Designing a minibinder for ribosomal protein bS16

A tyrosine, with its flat ring and hydrogen-bonding hydroxyl, sits on a strand of our target, the bacterial small ribosomal subunit protein bS16. The site around it takes in neighboring strands, loops and a helix.

The target sequence is: MSVTIRLKMLGTKNRPCYRVVALDSRKTRDGKSLENLGHYNPLAQPAHILLNEERVMEYLKVGAQPSETVRALLRQKGIRQNQISENGKTRRSSSDKGACPT

The starting binder, a helical minibinder of 94 residues, is: SSEEEQEAFERQFDESMAQFKALLKTMKNGTPEERAEALRELVALMEQNPLTLNLMLALMREFMEAMPDKSDPLYRELQRAAREQQARAERLRQ

Structure prediction before any mutation:
């Protein structure tokens, strides 16, 4: 599945607001997004970035490709692709038993 | 036509951000002459792209914080450009 994460413009030029959406890259023409992941208002005070970080990270884990502008939004919110794969080290039953028991 | 305008803005956003990031790479790896030219182009991109200005400023400030030598004249030039562009961003919000 080819998923992209892009901005989709809402509203008018005088009041620009963008939705951050996951899309199937093969279905861009009919544009029905797979999921709304947040909002971005570049002219709000302060600039407003709202992201469903858990869902964004799930899409990134399965190889979703953010647009360049979405990459900048993610970076500004502290969401990094390499940090998402940081947990490639999986716990084992013995590791879990040896972890903090509380 | 409204949908076409929205798609054009979305493409312009992505193209401008990609170009801005490429210029920052030149600022990191370039000769002094290449860095000076890249700075002028960075400023021009910020002036031409008001809707991505806050994202470009964030990237530029992040680059500045990562600079190893803050006595480099480039750091001062970036600091000045960021201050000017931040003031411009404030005026755009009115």
């Amino acid at each position: 599945m080819s998923v992209t994460i892009r901005l989709k413009m809402l509203g008018t030029k005088n009041r620009p607001c963008y939705r951050v959406v996951a899309l199937d890259s093969r279905k861009t023409r009919d544009g029905k997004s797979l999921e709304n992941l947040g909002h971005y208002n570049p002219l709000a005070q302060p600039a407003h970035i709202l992201l469903n970080e858990e869902r964004v990270m799930e899409y990134l884990k399965v190889g979703a490709q953010p647009s360049e502008t979405v990459r900048a939004l993610l970076r500004q919110k502290g969401i990094r692709q390499n940090q998402i794969s940081e947990n490639g080290k999986t716990r084992r039953s013995s590791s879990d038993k040896g972890a903090c028991p509380t | 036509s409204s949908e076409e305008e929205q798609e054009a803005f979305e493409r312009q956003f992505d193209e401008s951000m990609a170009q801005f990031k490429a210029l920052l790479k030149t600022m990191k790896n370039g000769t002094p002459e290449e860095r000076a030219e890249a700075l002028r182009e960075l400023v021009a991109l910020m002036e031409q792209n008001p809707l991505t200005l806050n994202l470009m400023l964030a990237l530029m400030r992040e680059f500045m914080e990562a600079m190893p030598d803050k006595s480099d004249p480039l750091y001062r030039e970036l600091q000045r450009a960021a201050r000017e562009q931040q003031a411009r961003a404030e005026r755009l919000r009115q």

All structures and binding effects here are computed, and experiments might show something different. Each design mutates the parent sequence, meaning the best so far, and is compared with it. Mutations always refer to the binder.

Problem. F13L trades an aromatic ring for a branched side chain in the binder's first helix, and M17G removes a side chain one turn along. The starting binder has no reliable placement on the target, so its contacts are unknown. What does the pair do?

Solution. The calculation disfavors it, and the parent sequence stays. The placement is still uncertain. Glycine may weaken the helix, but the two mutations cannot be judged separately.

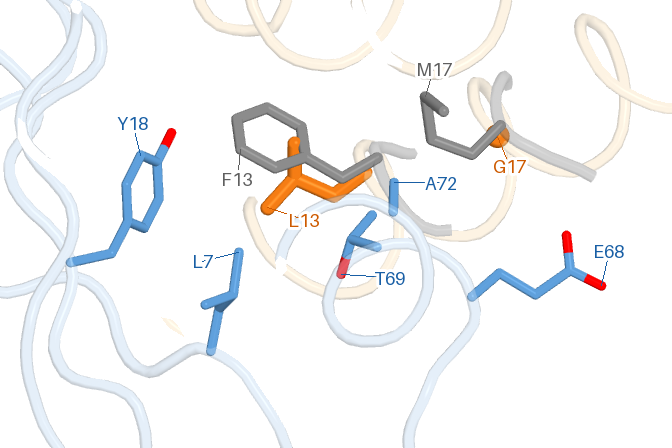
F13L and M17G are shown with target Leu7, Tyr18, Glu68, Thr69 and Ala72, with old side chains gray, new ones orange and target residues blue. In every panel, a dashed line is a polar contact in that particular model; the discussion ignores those that don't recur across predictions.

Problem. L55F puts an aromatic ring in the binder's third helix, replacing a leucine whose partners are likewise unknown. How does the larger side chain fare?

Solution. It is predicted to impair binding and is dropped. The ring may be too bulky, though there is no dependable model of the complex to show it.

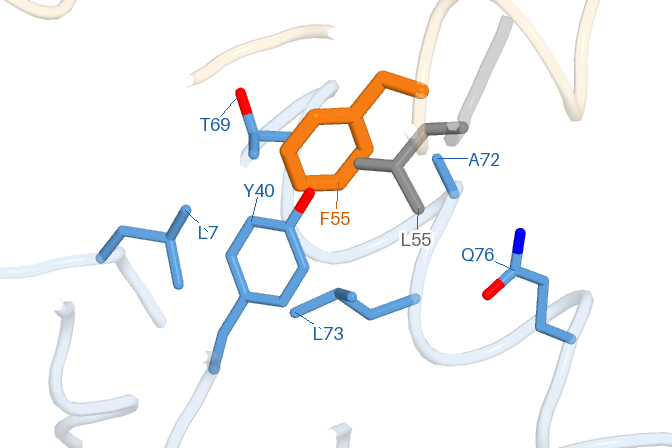
L55F is shown with target Tyr40, Thr69, Ala72 and Leu73.

Problem. L51Q replaces a leucine in a binder loop, again with no assignable contacts, by polar glutamine. Does polarity matter here?

Solution. Predicted binding is about the same, and the parent sequence keeps its leucine. Neither version settles convincingly on the target, so the comparison says little about this position.

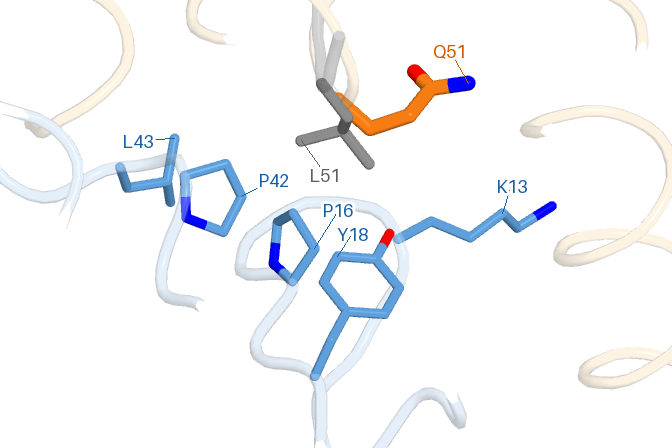
L51Q is shown with target Pro16, Pro42 and Leu43.

Problem. F9M exchanges a rigid ring in the first helix, its contacts also unknown, for flexible methionine. What follows?

Solution. The design is favored by the calculation and becomes the parent sequence. The binder now has a credible placement, with its Met9 resting against the target's own Met9. A flexible nonpolar chain may fit where the ring cannot.

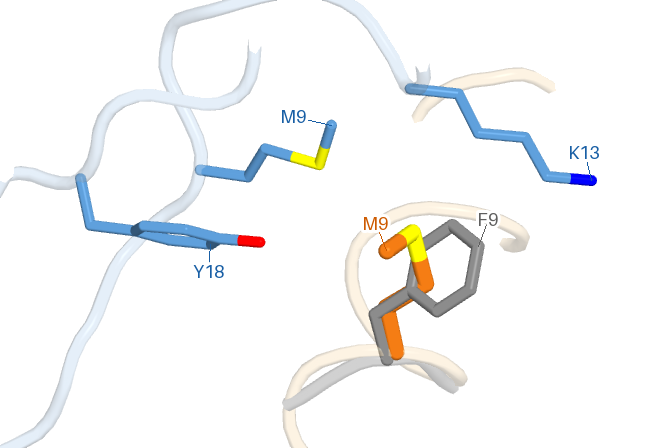
F9M is shown with target Met9, Lys13 and Tyr18.

Problem. A58N and A89N introduce two amides. Binder Ala58, in the third helix, touches target Gln76, while Ala89, in the fourth, has no lasting contact with the target. How does this design compare?

Solution. It is predicted to improve binding, and both mutations carry forward. Binder Asn58 still lies against Gln76, and Asn89 finds no steady partner. An amide may suit the polar glutamine, but the contacts do not explain the gain or assign it to either mutation.

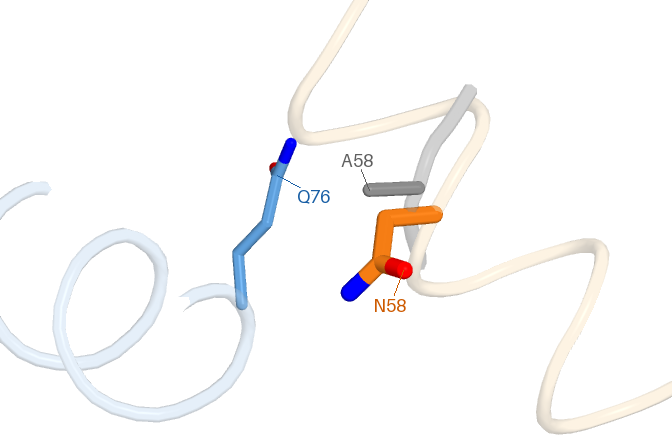
A58N is shown with target Gln76.

Problem. D14N and M17Y both alter the first helix. Binder Asp14 hydrogen-bonds to target Ser67 and Thr69, with backbone groups taking part, and Met17 leans on target Glu68 and Thr69. What do an amide and a ring do there?

Solution. The calculation disfavors them, and neither is kept. Binder Asn14 still bonds to Thr69 but loses Ser67 and the backbone bonds, while Tyr17 additionally reaches target Ala72. Among other shifts, binder Leu51 loses target Tyr40 and Pro42. The thinner hydrogen-bond network may be the cost, or the tyrosine may displace the binder.

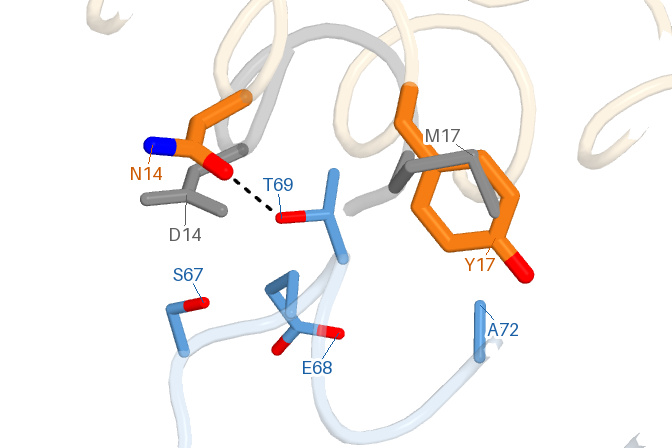
D14N and M17Y are shown with target Ser67, Glu68, Thr69 and Ala72.

Problem. S1G and R93A trim side chains at the binder's two ends. Ser1 has no stable target contact, whereas Arg93 hydrogen-bonds to the backbone of target Pro42 and Ala44 and lies along Leu43, Ala44 and Gln45. What is the effect?

Solution. The calculation is essentially indifferent, so the parent sequence stands. Binder Gly1 remains free, and Ala93 touches only Gln45. The arginine's bonds seem to add little, perhaps because ordering a mobile chain end offsets their benefit.

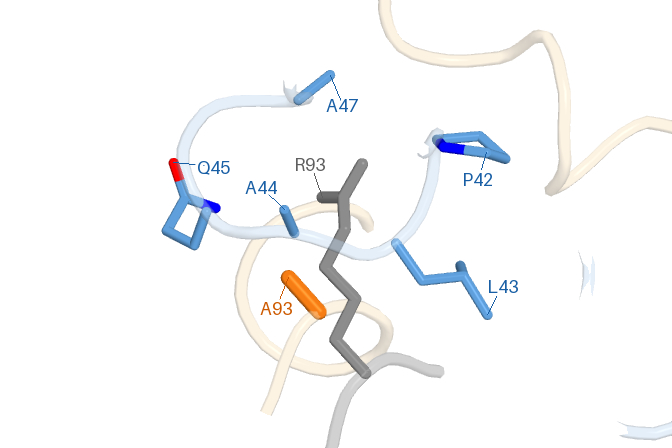
R93A is shown with target Pro42, Leu43, Ala44 and Gln45.

Problem. L59Y is now paired with R93A. Binder Leu59, in the third helix, only grazes target Arg75, and Arg93 meets the target loop as before. How does this combination fare?

Solution. Binding is predicted to improve, and both mutations enter the parent sequence. Binder Tyr59 rests on target Ala72 and Arg75, while Ala93 touches target Leu43 and Gln45. Since R93A makes little difference alongside S1G, the tyrosine is the likelier cause. Its broad ring probably covers more of the target helix than leucine can.

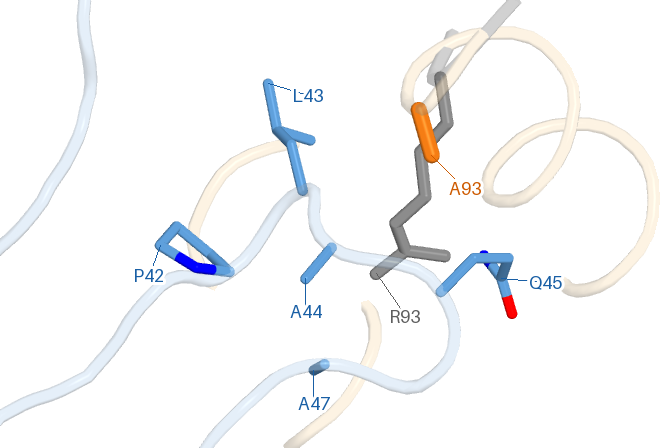
R93A is shown with target Pro42, Leu43, Ala44, Gln45 and Ala47.

Problem. K21E reverses a charge in the first helix, where binder Lys21 forms a salt bridge with target Glu68. N58G removes the side chain that meets target Gln76. What happens?

Solution. The design is strongly disfavored by the calculation and is set aside. Binder Glu21 forms salt bridges with target Arg71 and Arg75 but sits near the negative Glu68. Gly58 loses steady contact, and binder Glu62 no longer rests against Arg75. Charge repulsion and a helix loosened by glycine are both plausible causes.

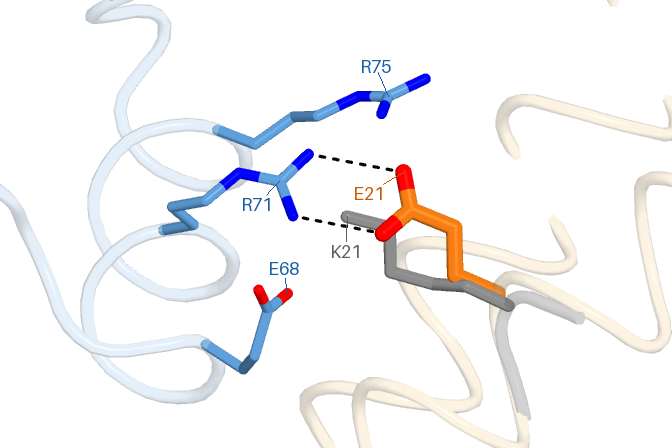
K21E is shown with target Glu68, Arg71 and Arg75.

Problem. K21T alone replaces the same lysine, the partner of target Glu68, with a short, neutral threonine. What would you expect?

Solution. Predicted binding hardly changes, and the parent sequence retains lysine. Binder Thr21 just brushes Glu68, so the salt bridge appears dispensable. Exposed charge pairs often contribute little because water solvates each partner well.

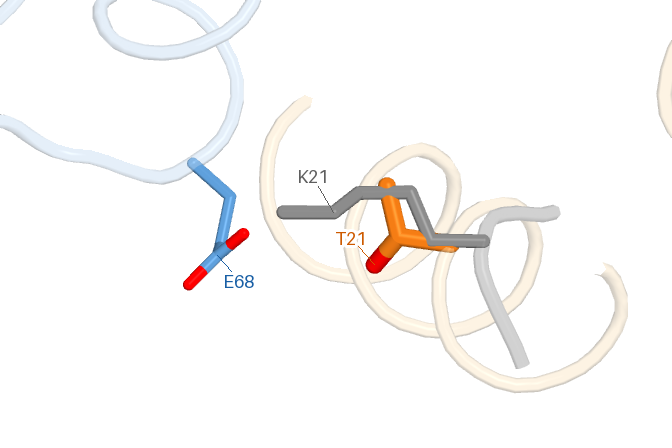
K21T is shown with target Glu68.

Problem. E90Y puts a ring in the fourth helix, where binder Glu90 touches target Gln45. Does the exchange matter?

Solution. The calculation rates the two about equally, and glutamate stays. Binder Tyr90 touches the same glutamine and nothing new, which suggests a tolerant position.

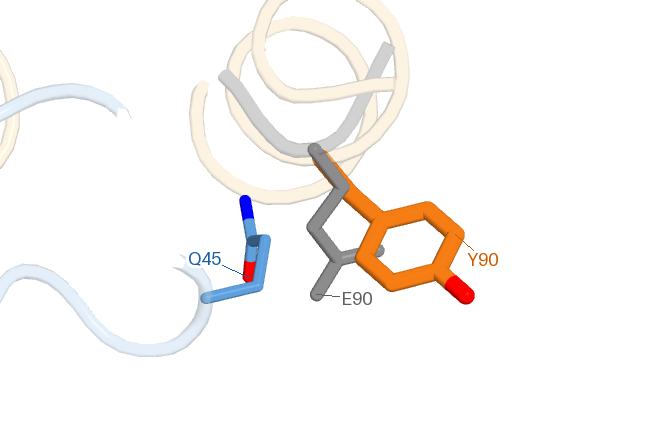
E90Y is shown with target Gln45.

Problem. E10W places tryptophan in the first helix, where binder Glu10 forms a salt bridge with target Arg6 and lies against Leu7. How does a large ring compare with the acid?

Solution. It is predicted to impair binding severely and is discarded. Binder Trp10 hydrogen-bonds to the backbone of target Leu7 and contacts Leu7 and Lys8, but the salt bridge is gone and the bonds around binder Asp14 rearrange. An acid probably suits this positively charged strand better, and the added bulk may disturb its neighbors.

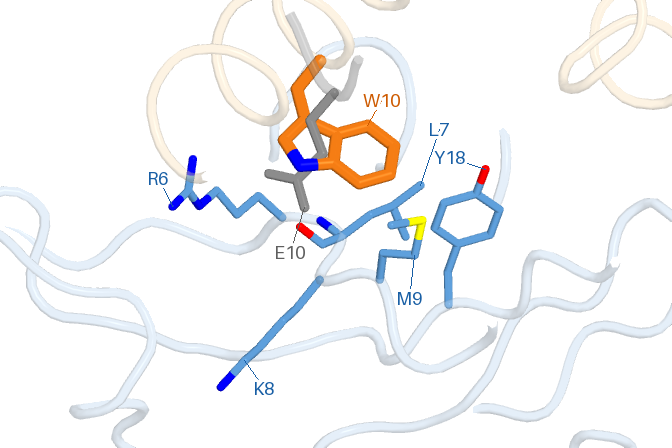
E10W is shown with target Arg6, Leu7, Lys8 and Met9.

Problem. K21L makes the partner of target Glu68 nonpolar, and A93E adds an acid where binder Ala93 touches target Leu43 and Gln45. What results?

Solution. The calculation strongly disfavors the pair, leaving the parent sequence unchanged. The binder can no longer be placed reliably, so contacts offer no explanation. Given the threonine result, losing the salt bridge is unlikely to be the whole cause.

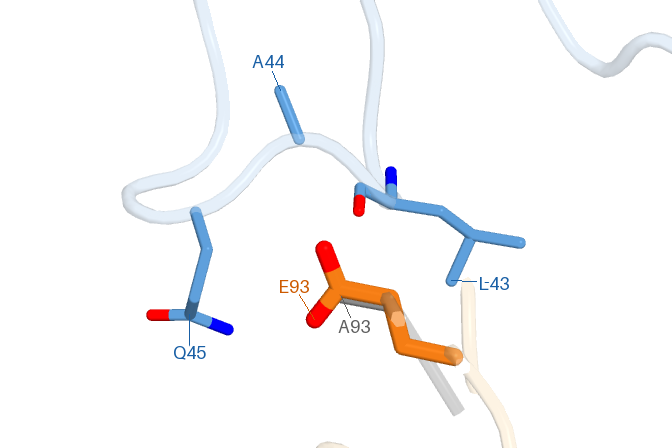
A93E is overlaid on the parent's pose with target Leu43, Ala44 and Gln45.

Problem. K21D replaces the lysine facing target Glu68 with aspartate. L55Y changes a third-helix leucine that nestles among target Tyr40, Ala72 and Leu73. How do they fare together?

Solution. They are predicted to impair binding greatly, and neither carries forward. No trustworthy placement remains. Aspartate may repel Glu68, and tyrosine may crowd the leucine's niche, which would fit the L55F result, but neither effect is isolated.

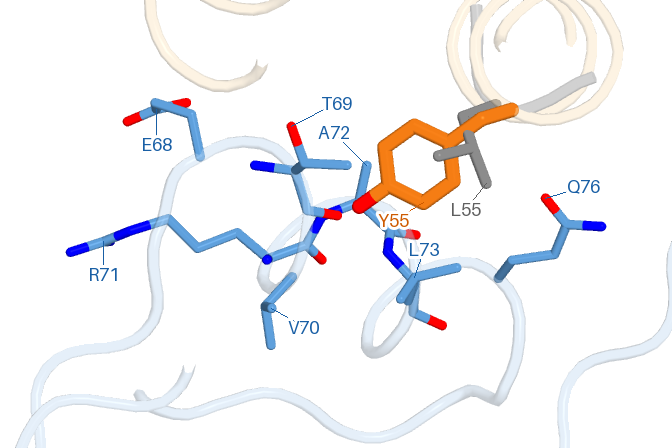
L55Y is overlaid on the parent's pose with target Thr69, Ala72, Leu73 and Gln76.

Problem. Y59D substitutes a small acid for the binder ring lying on target Ala72 and Arg75. Which suits that surface better?

Solution. Aspartate is disfavored by the calculation, so tyrosine remains. Binder Asp59 forms a salt bridge with Arg75 but gives up the ring's packing. Covering this part of the helix seems to be worth more than pairing its charge.

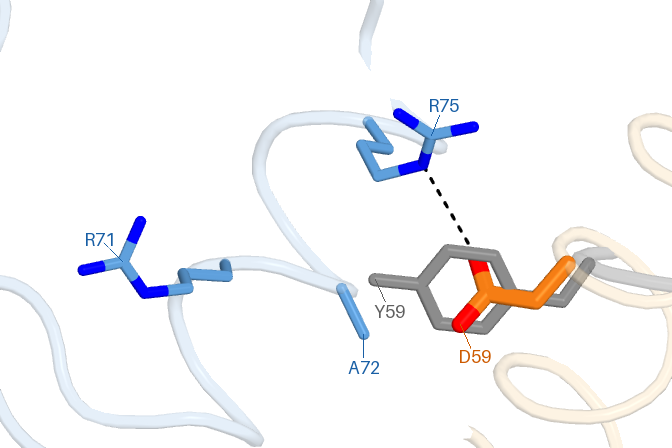
Y59D is shown with target Arg71, Ala72 and Arg75.

Problem. F13M puts methionine in the first helix, where binder Phe13 presses against target Tyr18 and Thr69. What does this change bring?

Solution. It is predicted to improve binding and joins the parent sequence. Binder Met13 keeps only the Tyr18 contact, but binder Met9 now reaches target Lys13, and Met17 meets target Glu68. Binder Glu10 trades its salt bridge with Arg6 for a hydrogen bond to the backbone of target Met9. The flexible side chain may let the helix settle more comfortably.

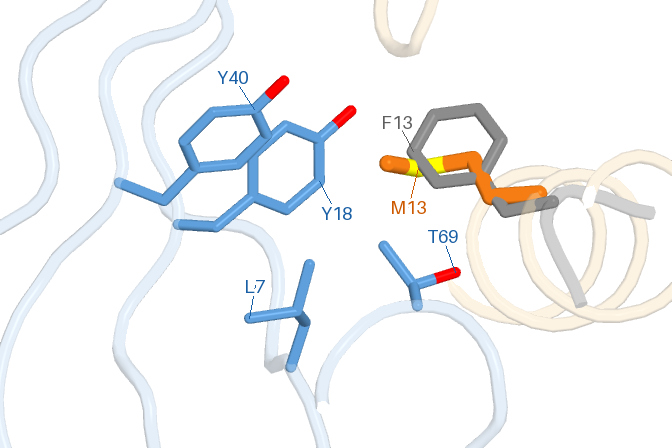
F13M is shown with target Leu7, Tyr18, Tyr40 and Thr69.

This design is the best overall, carrying F9M, F13M, A58N, L59Y, A89N and R93A. The calculation strongly favors it over the start and models its interface with confidence.

Its sequence is: SSEEEQEAMERQMDESMAQFKALLKTMKNGTPEERAEALRELVALMEQNPLTLNLMLNYMREFMEAMPDKSDPLYRELQRAAREQQARNERLAQ

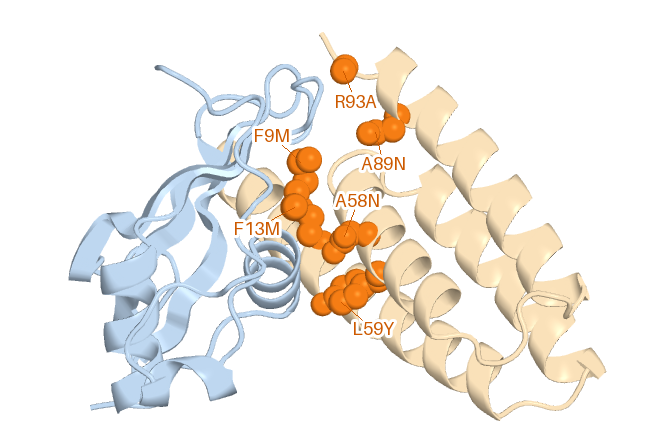
The whole final complex is shown with the target pale blue, the binder pale orange and side chains that differ from the start as orange spheres.

For this target, the predictions favor a first helix with flexible nonpolar side chains at positions 9 and 13, facing target Met9, Lys13 and Tyr18. They favor keeping binder Glu10 beside the target strand, and Asp14 with Met17 at the start of the target helix, where the aspartate hydrogen-bonds to Ser67 and Thr69.

On the third helix, they favor leucine at 55 among target Tyr40, Ala72 and Leu73, and a broad ring at 59 over Ala72 and Arg75. Asparagine at 58, beside target Gln76, is favored as part of a pair. Binder Leu51 and Asn54 hydrogen-bond to target Tyr40, and Glu62 pairs with target Arg75, though the worth of these modelled contacts is not established. Positions 21, 90 and 93 tolerate threonine, tyrosine and alanine, respectively.

The predictions argue against tryptophan at 10, aromatic rings at 55 and aspartate at 59. With less certainty, because the mutations come in pairs, they also discourage glycine within the interface helices, asparagine at 14 with tyrosine at 17, an acid or leucine at 21, and glutamate at 93.